Interviewer: The target is bacterial large ribosomal subunit protein bL27: MGRKKQGNGRDSNSKRLGTKIFDGQFVKPGNIIVRQRGTKILPGRGTKIGKDYTIYSVVEGIVKFTKRNGRSVANVLPLKDDKVRAFNS

The starting minibinder is: SREEKERAVYERFKGNMAEQKKVLAAEGFGEAALREWFVLDLLEEAGSDSEAAQREAERKASQYTEAQLVEEVAKSMSDLEFVRMYLGLNQ

Predicted complex (target, then binder):
């Protein structure tokens, strides 16, 4: 950005840590849900965590954050194609 | 705007479990999502993500009918959670 002037958060290196996808948002396999520097948020059902602690979806569905022992867990609720299409039409 | 949509859904459904149940049963979620939500509730209650805890939660959830799942999920879902899930299914 040239790198600071149009500091509208262009994503040259994803300077925005934290949750990228809202609780309740639809995601597809491979979508990033959380970027973080450690395991502040844990991977749950329907997700995996990468070496850089990024949590991403492995299924198509709706994101739900739950808590375990005071820690957030990122999950994805799988949706059936028929319900998703009917609901979205 | 998103904020206006969230407010409208919140005002329409806040405190109205009967209307929320209708959405859960017919309009948006489907049995698979309801069962998964209930599994997540059970895992939260157990305080564990172990394979054993997950198998037990899945086993218990498999014993519920869709109608029973609607009841359990509606009781555990806050109004804000409902709004977010409702809008997420409409994106």
């Amino acid at each position: 950005m040239g790198r600071k002037k149009q500091g509208n958060g262009r994503d040259s290196n994803s300077k925005r840590l934290g949750t990228k996808i809202f609780d309740g948002q639809f995601v597809k396999p491979g979508n990033i849900i959380v970027r973080q520097r450690g395991t502040k948020i844990l991977p749950g059902r329907g997700t995996k965590i990468g070496k850089d602690y990024t949590i991403y979806s492995v299924v198509e569905g709706i994101v739900k954050f739950t808590k375990r022992n005071g820690r957030s867990v990122a999950n994805v609720l799988p949706l059936k194609d028929d319900k998703v299409r009917a609901f979205n039409s | 705007s998103r904020e206006e949509k969230e407010r409208a859904v919140y005002e329409r459904f806040k405190g109205n479990m009967a209307e929320q149940k209708k959405v859960l049963a017919a309009e948006g979620f489907g049995e698979a999502a309801l069962r998964e939500w209930f599994v997540l509730d059970l895992l939260e209650e157990a305080g564990s993500d172990s394979e054993a805890a997950q198998r037990e939660a899945e086993r218990k959830a498999s014993q519920y009918t869709e109608a029973q799942l609607v009841e359990e999920v509606a009781k555990s879902m806050s109004d804000l959670e409902f709004v977010r899930m409702y809008l997420g299914l409409n994106q």

Designer: All structures and binding outcomes here are predictions from modelled interfaces, not measurements.

Interviewer: The first step changes the binder's Val23 to Ile, Glu27 to Asn and Gly28 to Val. Is binding preserved?

Designer: Preserved and greatly improved, by prediction. Ile23 and Asn27 pack against target Phe87, which their predecessors hardly reached, and Val28 makes a backbone hydrogen bond with target Lys80. The pose shifts: binder Gln54 loses its hydrogen bond to target Arg45, while binder Leu24, Ala26 and Phe29 gain contacts with target Phe87, Lys80 and Ile62, respectively. Drawing helix 2 into the interface probably explains the gain, though no single mutation can take the credit. This variant becomes the current lead.

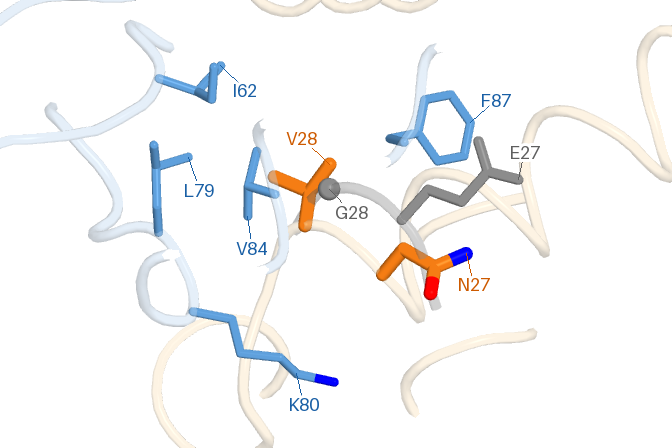
Gly28 to Val and Glu27 to Asn near target Lys80 and Phe87, with the old binder laid onto the new pose, old side chains gray, new ones orange and target residues blue. The close-ups each come from a single predicted structure, whose polar contacts are dashed; a bond that most other predictions lack is treated as absent in the text.

Interviewer: Which way does affinity move with Glu36 to Ala and Arg84 to Gly?

Designer: Downward; it likely drops. Ala36 still meets target Arg45, but Gly84 has no side chain to replace the arginine's packing on target Phe22, Gly24 and Gln25. Glycine may also loosen helix 6. Elsewhere, the salt bridge from binder Asp41 to target Lys64 disappears. The current lead stays.

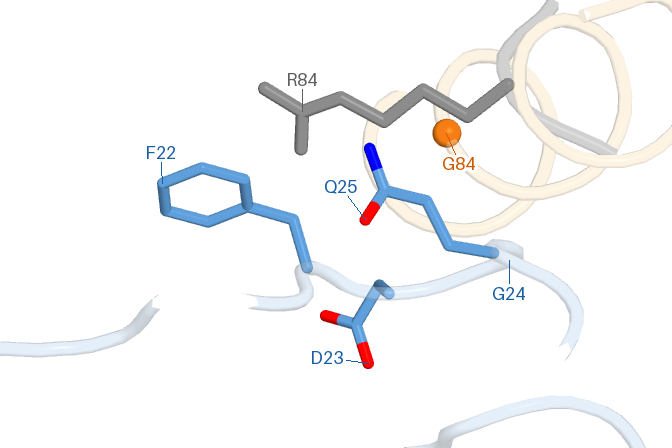
Arg84 to Gly beside target Phe22, Asp23, Gly24 and Gln25.

Interviewer: Would Gly47 to Met with Arg84 to Ser hold the target more firmly?

Designer: No, less firmly in the model. Loop position 47 only grazes target Asn69 either way. Ser84 hydrogen-bonds to the backbone of target Asp23 and packs on Gly24, but falls short of Phe22 and Gln25. That suggests reach matters at 84, although the methionine could contribute. Neither mutation is kept.

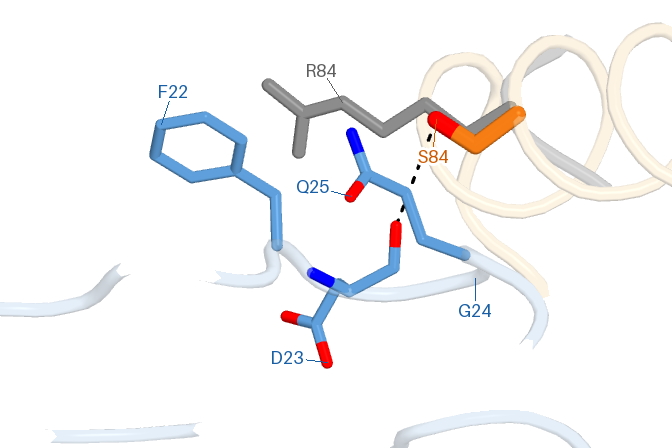
Arg84 to Ser beside target Phe22, Asp23, Gly24 and Gln25.

Interviewer: Does Gly88 to Ala enhance affinity over the current lead?

Designer: No, predicted affinity is greatly diminished. Both residues merely brush target Phe26, with alanine also brushing Gly24. Yet binder Arg84 loses target Gln25, binder Phe29 trades target Leu77 for Leu79, and Asp41 loses its salt bridge. Perhaps even a methyl group disturbs how helix 6 sits, though the local contacts don't explain so large a drop. Glycine stays.

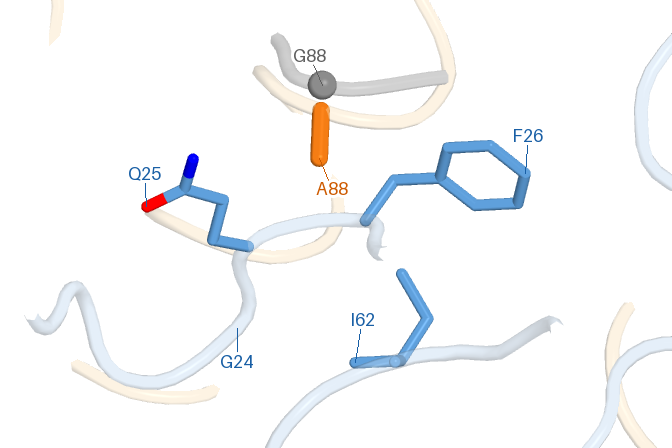
Gly88 to Ala near target Gly24 and Phe26.

Interviewer: Would I regret ordering Phe29 to Tyr, Glu44 to Leu and Asn90 to Ser together?

Designer: Probably; predicted binding gets far worse. No reliable bound arrangement emerges, so I can only describe what is at stake. Phe29 packs on target Ile62 and Leu77, a greasy patch that may not welcome a hydroxyl. Glu44 hydrogen-bonds to the backbone of target Lys67, which a leucine side chain cannot do. Asn90 rests on target Asn88. Any could be responsible, and all three mutations are dropped.

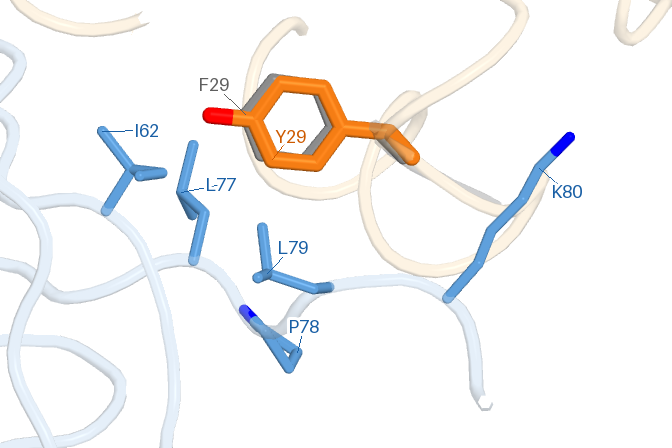
Phe29 to Tyr near target Ile62 and Leu77.

Interviewer: Does binding survive Trp37 to Gln, Gln54 to Tyr and Arg84 to Leu?

Designer: It is predicted to be sharply reduced, and the model cannot place this binder with confidence. In the current lead, Trp37 lies against target Lys64 and Leu77, Arg84 covers target Phe22, Gly24 and Gln25, and Gln54 has no lasting contact. Shrinking two large contacting side chains at once is a plausible cause. Nothing carries forward.

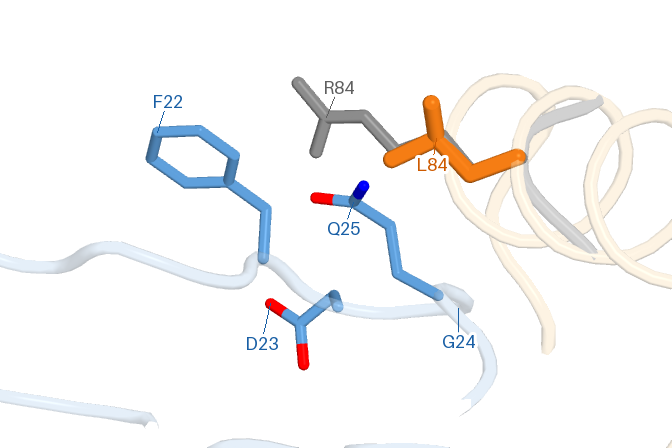
Arg84 to Leu near target Phe22, Gly24 and Gln25, with the variant laid onto the earlier design's pose.

Interviewer: In which direction does Ala33 to Ser shift affinity?

Designer: Neither; it is likely unchanged. This helix 3 residue goes from packing on target Pro78 to hydrogen-bonding with its backbone. The bond may only repay the cost of taking water away from the hydroxyl. The current lead keeps alanine.

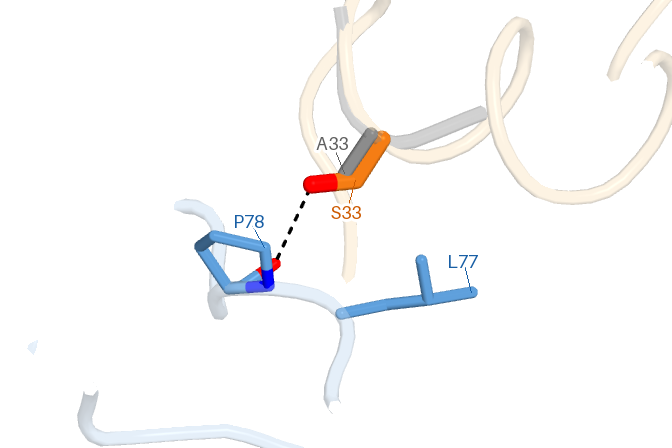
Ala33 to Ser beside target Leu77 and Pro78.

Interviewer: Would Arg84 to Tyr give a firmer hold?

Designer: No, the predicted hold is about as firm as before. Tyrosine covers the same target Phe22, Gly24 and Gln25. Since this mutation comes alone, it suggests that positive charge is dispensable here if the side chain fits that surface. Arginine stays.

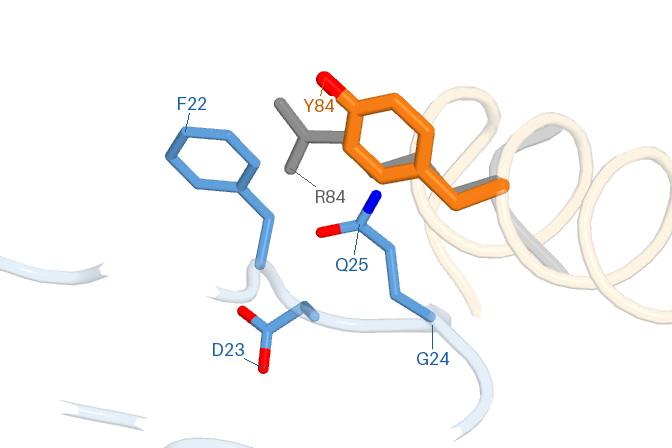
Arg84 to Tyr beside target Phe22, Gly24 and Gln25.

Interviewer: Is affinity enhanced by Leu40 to Tyr?

Designer: No, it is predicted to be comparable. The ring keeps leucine's contacts with target Thr66 and Asn75, gives up Arg45, and adds Lys64 and Leu77. Meanwhile binder Ile23 leaves target Phe87 and Asp41 loses its salt bridge. Gains and losses seem to cancel, so leucine remains.

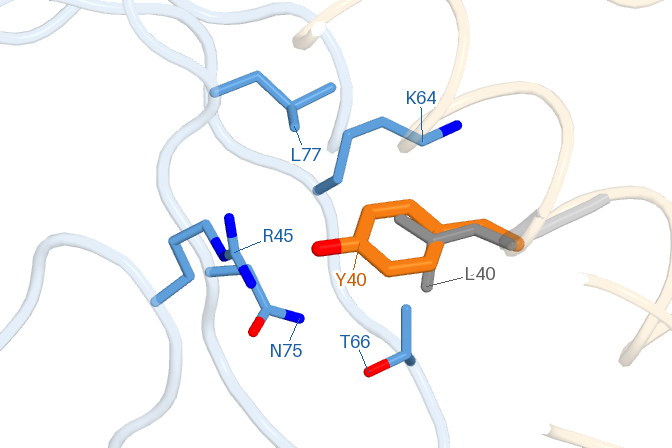
Leu40 to Tyr among target Arg45, Lys64, Thr66, Asn75 and Leu77, with the old binder laid onto the new pose.

Interviewer: Is Phe38 to Leu something I'd regret ordering?

Designer: No, it improves predicted binding. Neither residue makes steady contact with the target, and elsewhere binder Leu89 simply loses touch with target Ile62, so the contacts don't explain it. Leucine might let helix 3 settle better within the binder. The mutation joins the current lead.

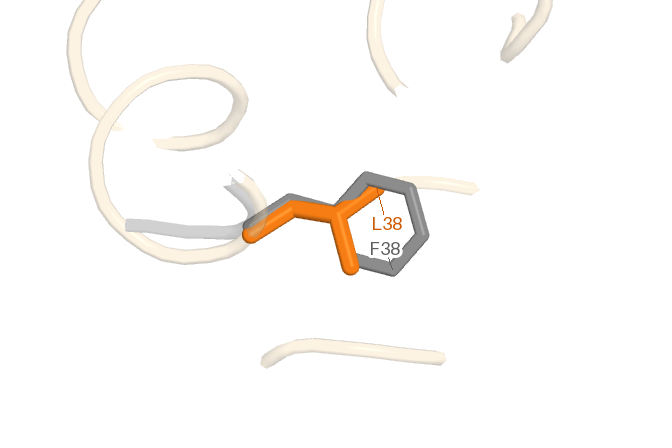
Phe38 to Leu, with no target residue close enough to be drawn.

Interviewer: Is binding preserved with Trp37 to Met, Glu58 to Tyr and Glu81 to Met?

Designer: No, the prediction is reduced binding. Met37 still touches target Lys64 and Leu77, though without a broad ring, and Tyr58 gains a hydrogen bond to target Arg45. Met81 removes a negative charge near target Asp23, along with a salt bridge to Lys64. Binder Glu44 and Arg84 also lose their hydrogen bonds to the target backbone, which may outweigh the gains. The current lead stands.

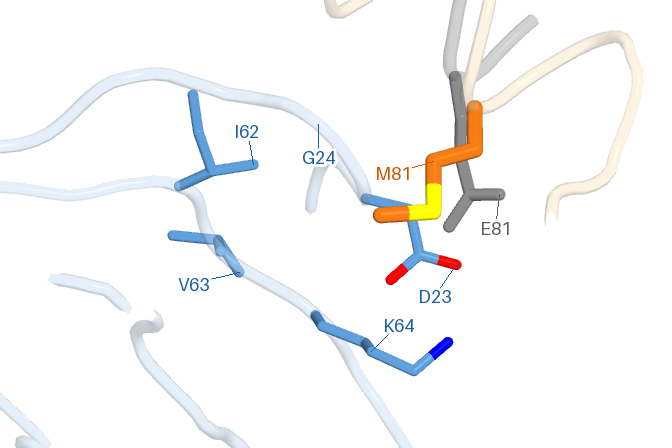
Glu81 to Met near target Asp23, Gly24 and Lys64.

Interviewer: Where does affinity go with Asn27 to Asp, Val39 to Ile and Leu40 to Tyr?

Designer: Likely downward. Asp27 swaps packing on target Phe87 for a salt bridge to Lys83, Ile39 loses a faint contact with target Arg45, and Tyr40 sits much as it did before. Glu44 and Arg84 again lose their hydrogen bonds. Tyr40 alone was neutral in the earlier lead, which points toward the other mutations or the combination. None is kept.

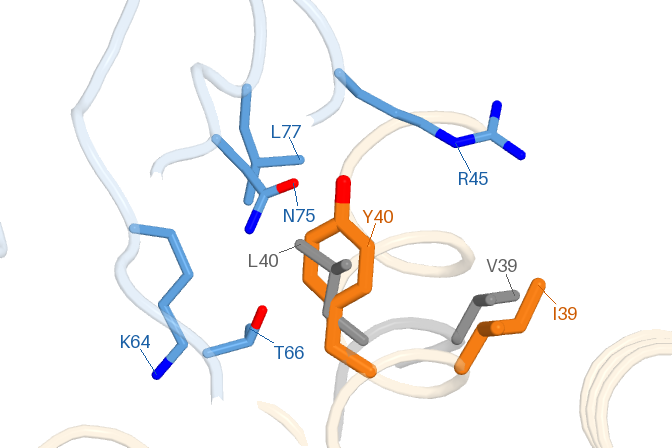
Leu40 to Tyr and Val39 to Ile near target Arg45, Lys64, Thr66, Asn75 and Leu77.

Interviewer: Would Leu24 to Val, Leu43 to Trp and Arg84 to Trp tighten the grip?

Designer: No, the modelled grip is looser. Val24 still meets target Phe87, Trp43 packs on target Arg68 where leucine only skimmed it, and Trp84 spreads from target Phe22 to Gln25. However, arginine's hydrogen bond to the target Asp23 backbone goes, as does binder Glu81's salt bridge. Added bulk seems no guarantee of a better fit, and the cause isn't isolated. The current lead is unchanged.

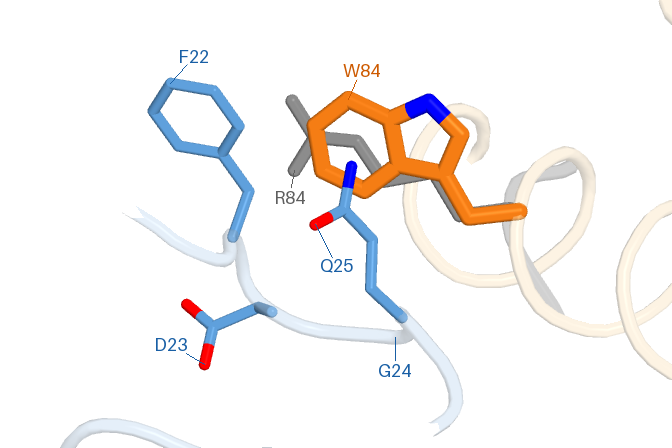
Arg84 to Trp beside target Phe22, Asp23, Gly24 and Gln25.

Interviewer: Do Ala33 to Gly and Glu81 to Ala enhance affinity?

Designer: Yes, by prediction. Gly33 retreats from target Pro78, and Ala81 hardly reaches target Asp23 and Gly24. The Glu81 salt bridge goes, but so does its likely repulsion with Asp23. Binder Leu40 now packs on target Lys64, and binder Glu58 pairs with target Arg45. Charge relief may help, but Met81 offered that too in a variant that fared worse, so small size or the accompanying mutations may matter. Both enter the current lead.

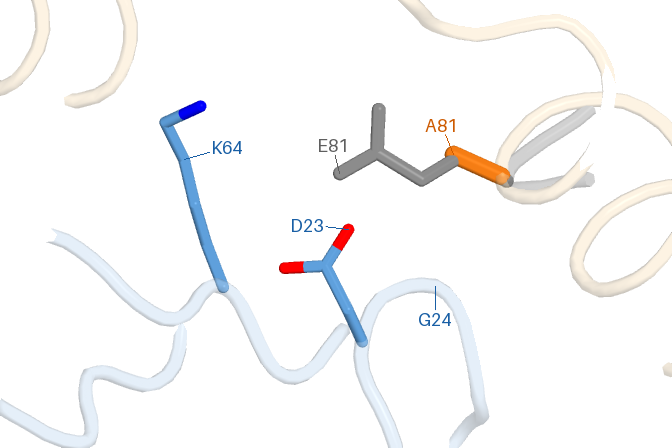
Glu81 to Ala near target Asp23, Gly24 and Lys64.

Interviewer: Would I regret Arg12 to Lys?

Designer: Not really; predicted binding is about the same. Arginine in helix 1 hydrogen-bonds to the backbone of Ser89 at the target's end, while lysine makes no stable contact. That bond seems to contribute little. The current lead retains arginine.

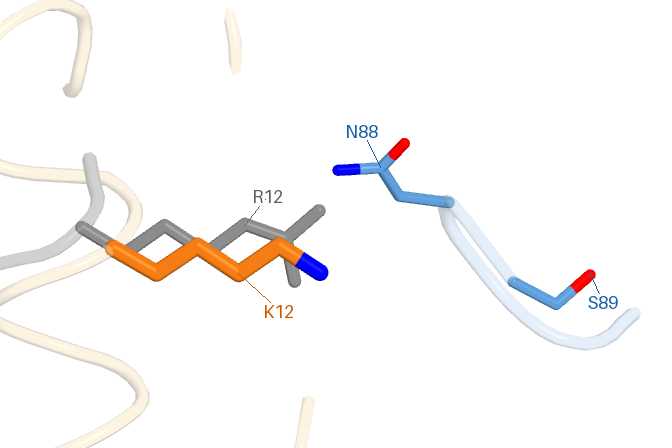
Arg12 to Lys near target Asn88 and Ser89.

Interviewer: Is binding preserved with Gln20 to Arg?

Designer: No, it is predicted to fall steeply. Glutamine hydrogen-bonds to target Ser89, and arginine finds no steady partner. Further along helix 2, binder Leu24, Ala26 and Val28 lose their contacts with target Phe87, Lys80 and Ile62, respectively. The longer, charged side chain may unseat that whole stretch. Glutamine stays.

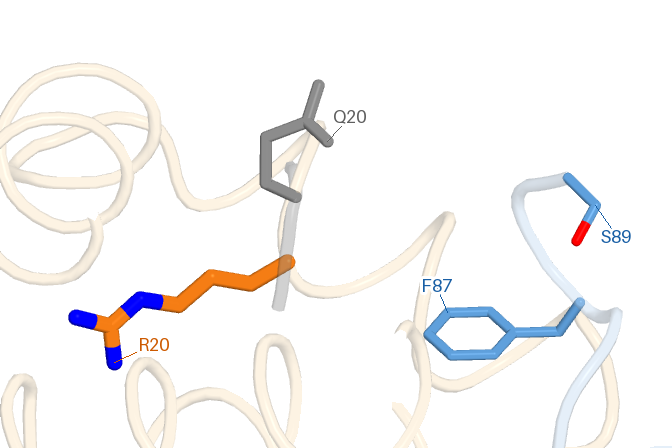
Gln20 to Arg near target Phe87 and Ser89.

Interviewer: Which design comes out best overall?

Designer: The current lead, carrying Val23 to Ile, Glu27 to Asn, Gly28 to Val, Ala33 to Gly, Phe38 to Leu and Glu81 to Ala. It is predicted to bind far better than the start, with a confidently modelled interface.

Its sequence is: SREEKERAVYERFKGNMAEQKKILAANVFGEAGLREWLVLDLLEEAGSDSEAAQREAERKASQYTEAQLVEEVAKSMSDLAFVRMYLGLNQ

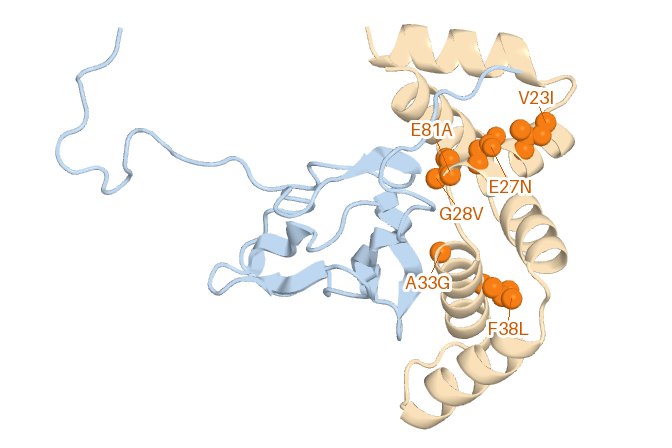
The whole final complex, with the target pale blue, the binder pale orange and side chains that differ from the start as orange spheres.

Interviewer: What does this target want from a binder?

Designer: The predictions favor hydrophobic cover for target Phe87, from binder Ile23, Leu24, Tyr86 and Leu89, and for target Ile62 and Leu77, from binder Val28, Phe29, Trp37 and Met85. Around that, they favor backbone hydrogen bonds from helix 2 to target Lys80, and binder Glu44 bonding to the target Lys67 backbone. Acidic binder residues at 41, 49 and 58 complement target Lys64, Arg68 and Arg45.

Binder position 84 appears to need reach and fit, which arginine or tyrosine supplies, and position 40 accepts leucine or tyrosine. The best design also has leucine at 38 and small, uncharged residues at 33 and 81. The clearest things to avoid are alanine for Gly88 and arginine for Gln20. Short side chains at 84 and replacements for Phe29, Trp37 or Glu44 also look risky, though those appear only in combinations.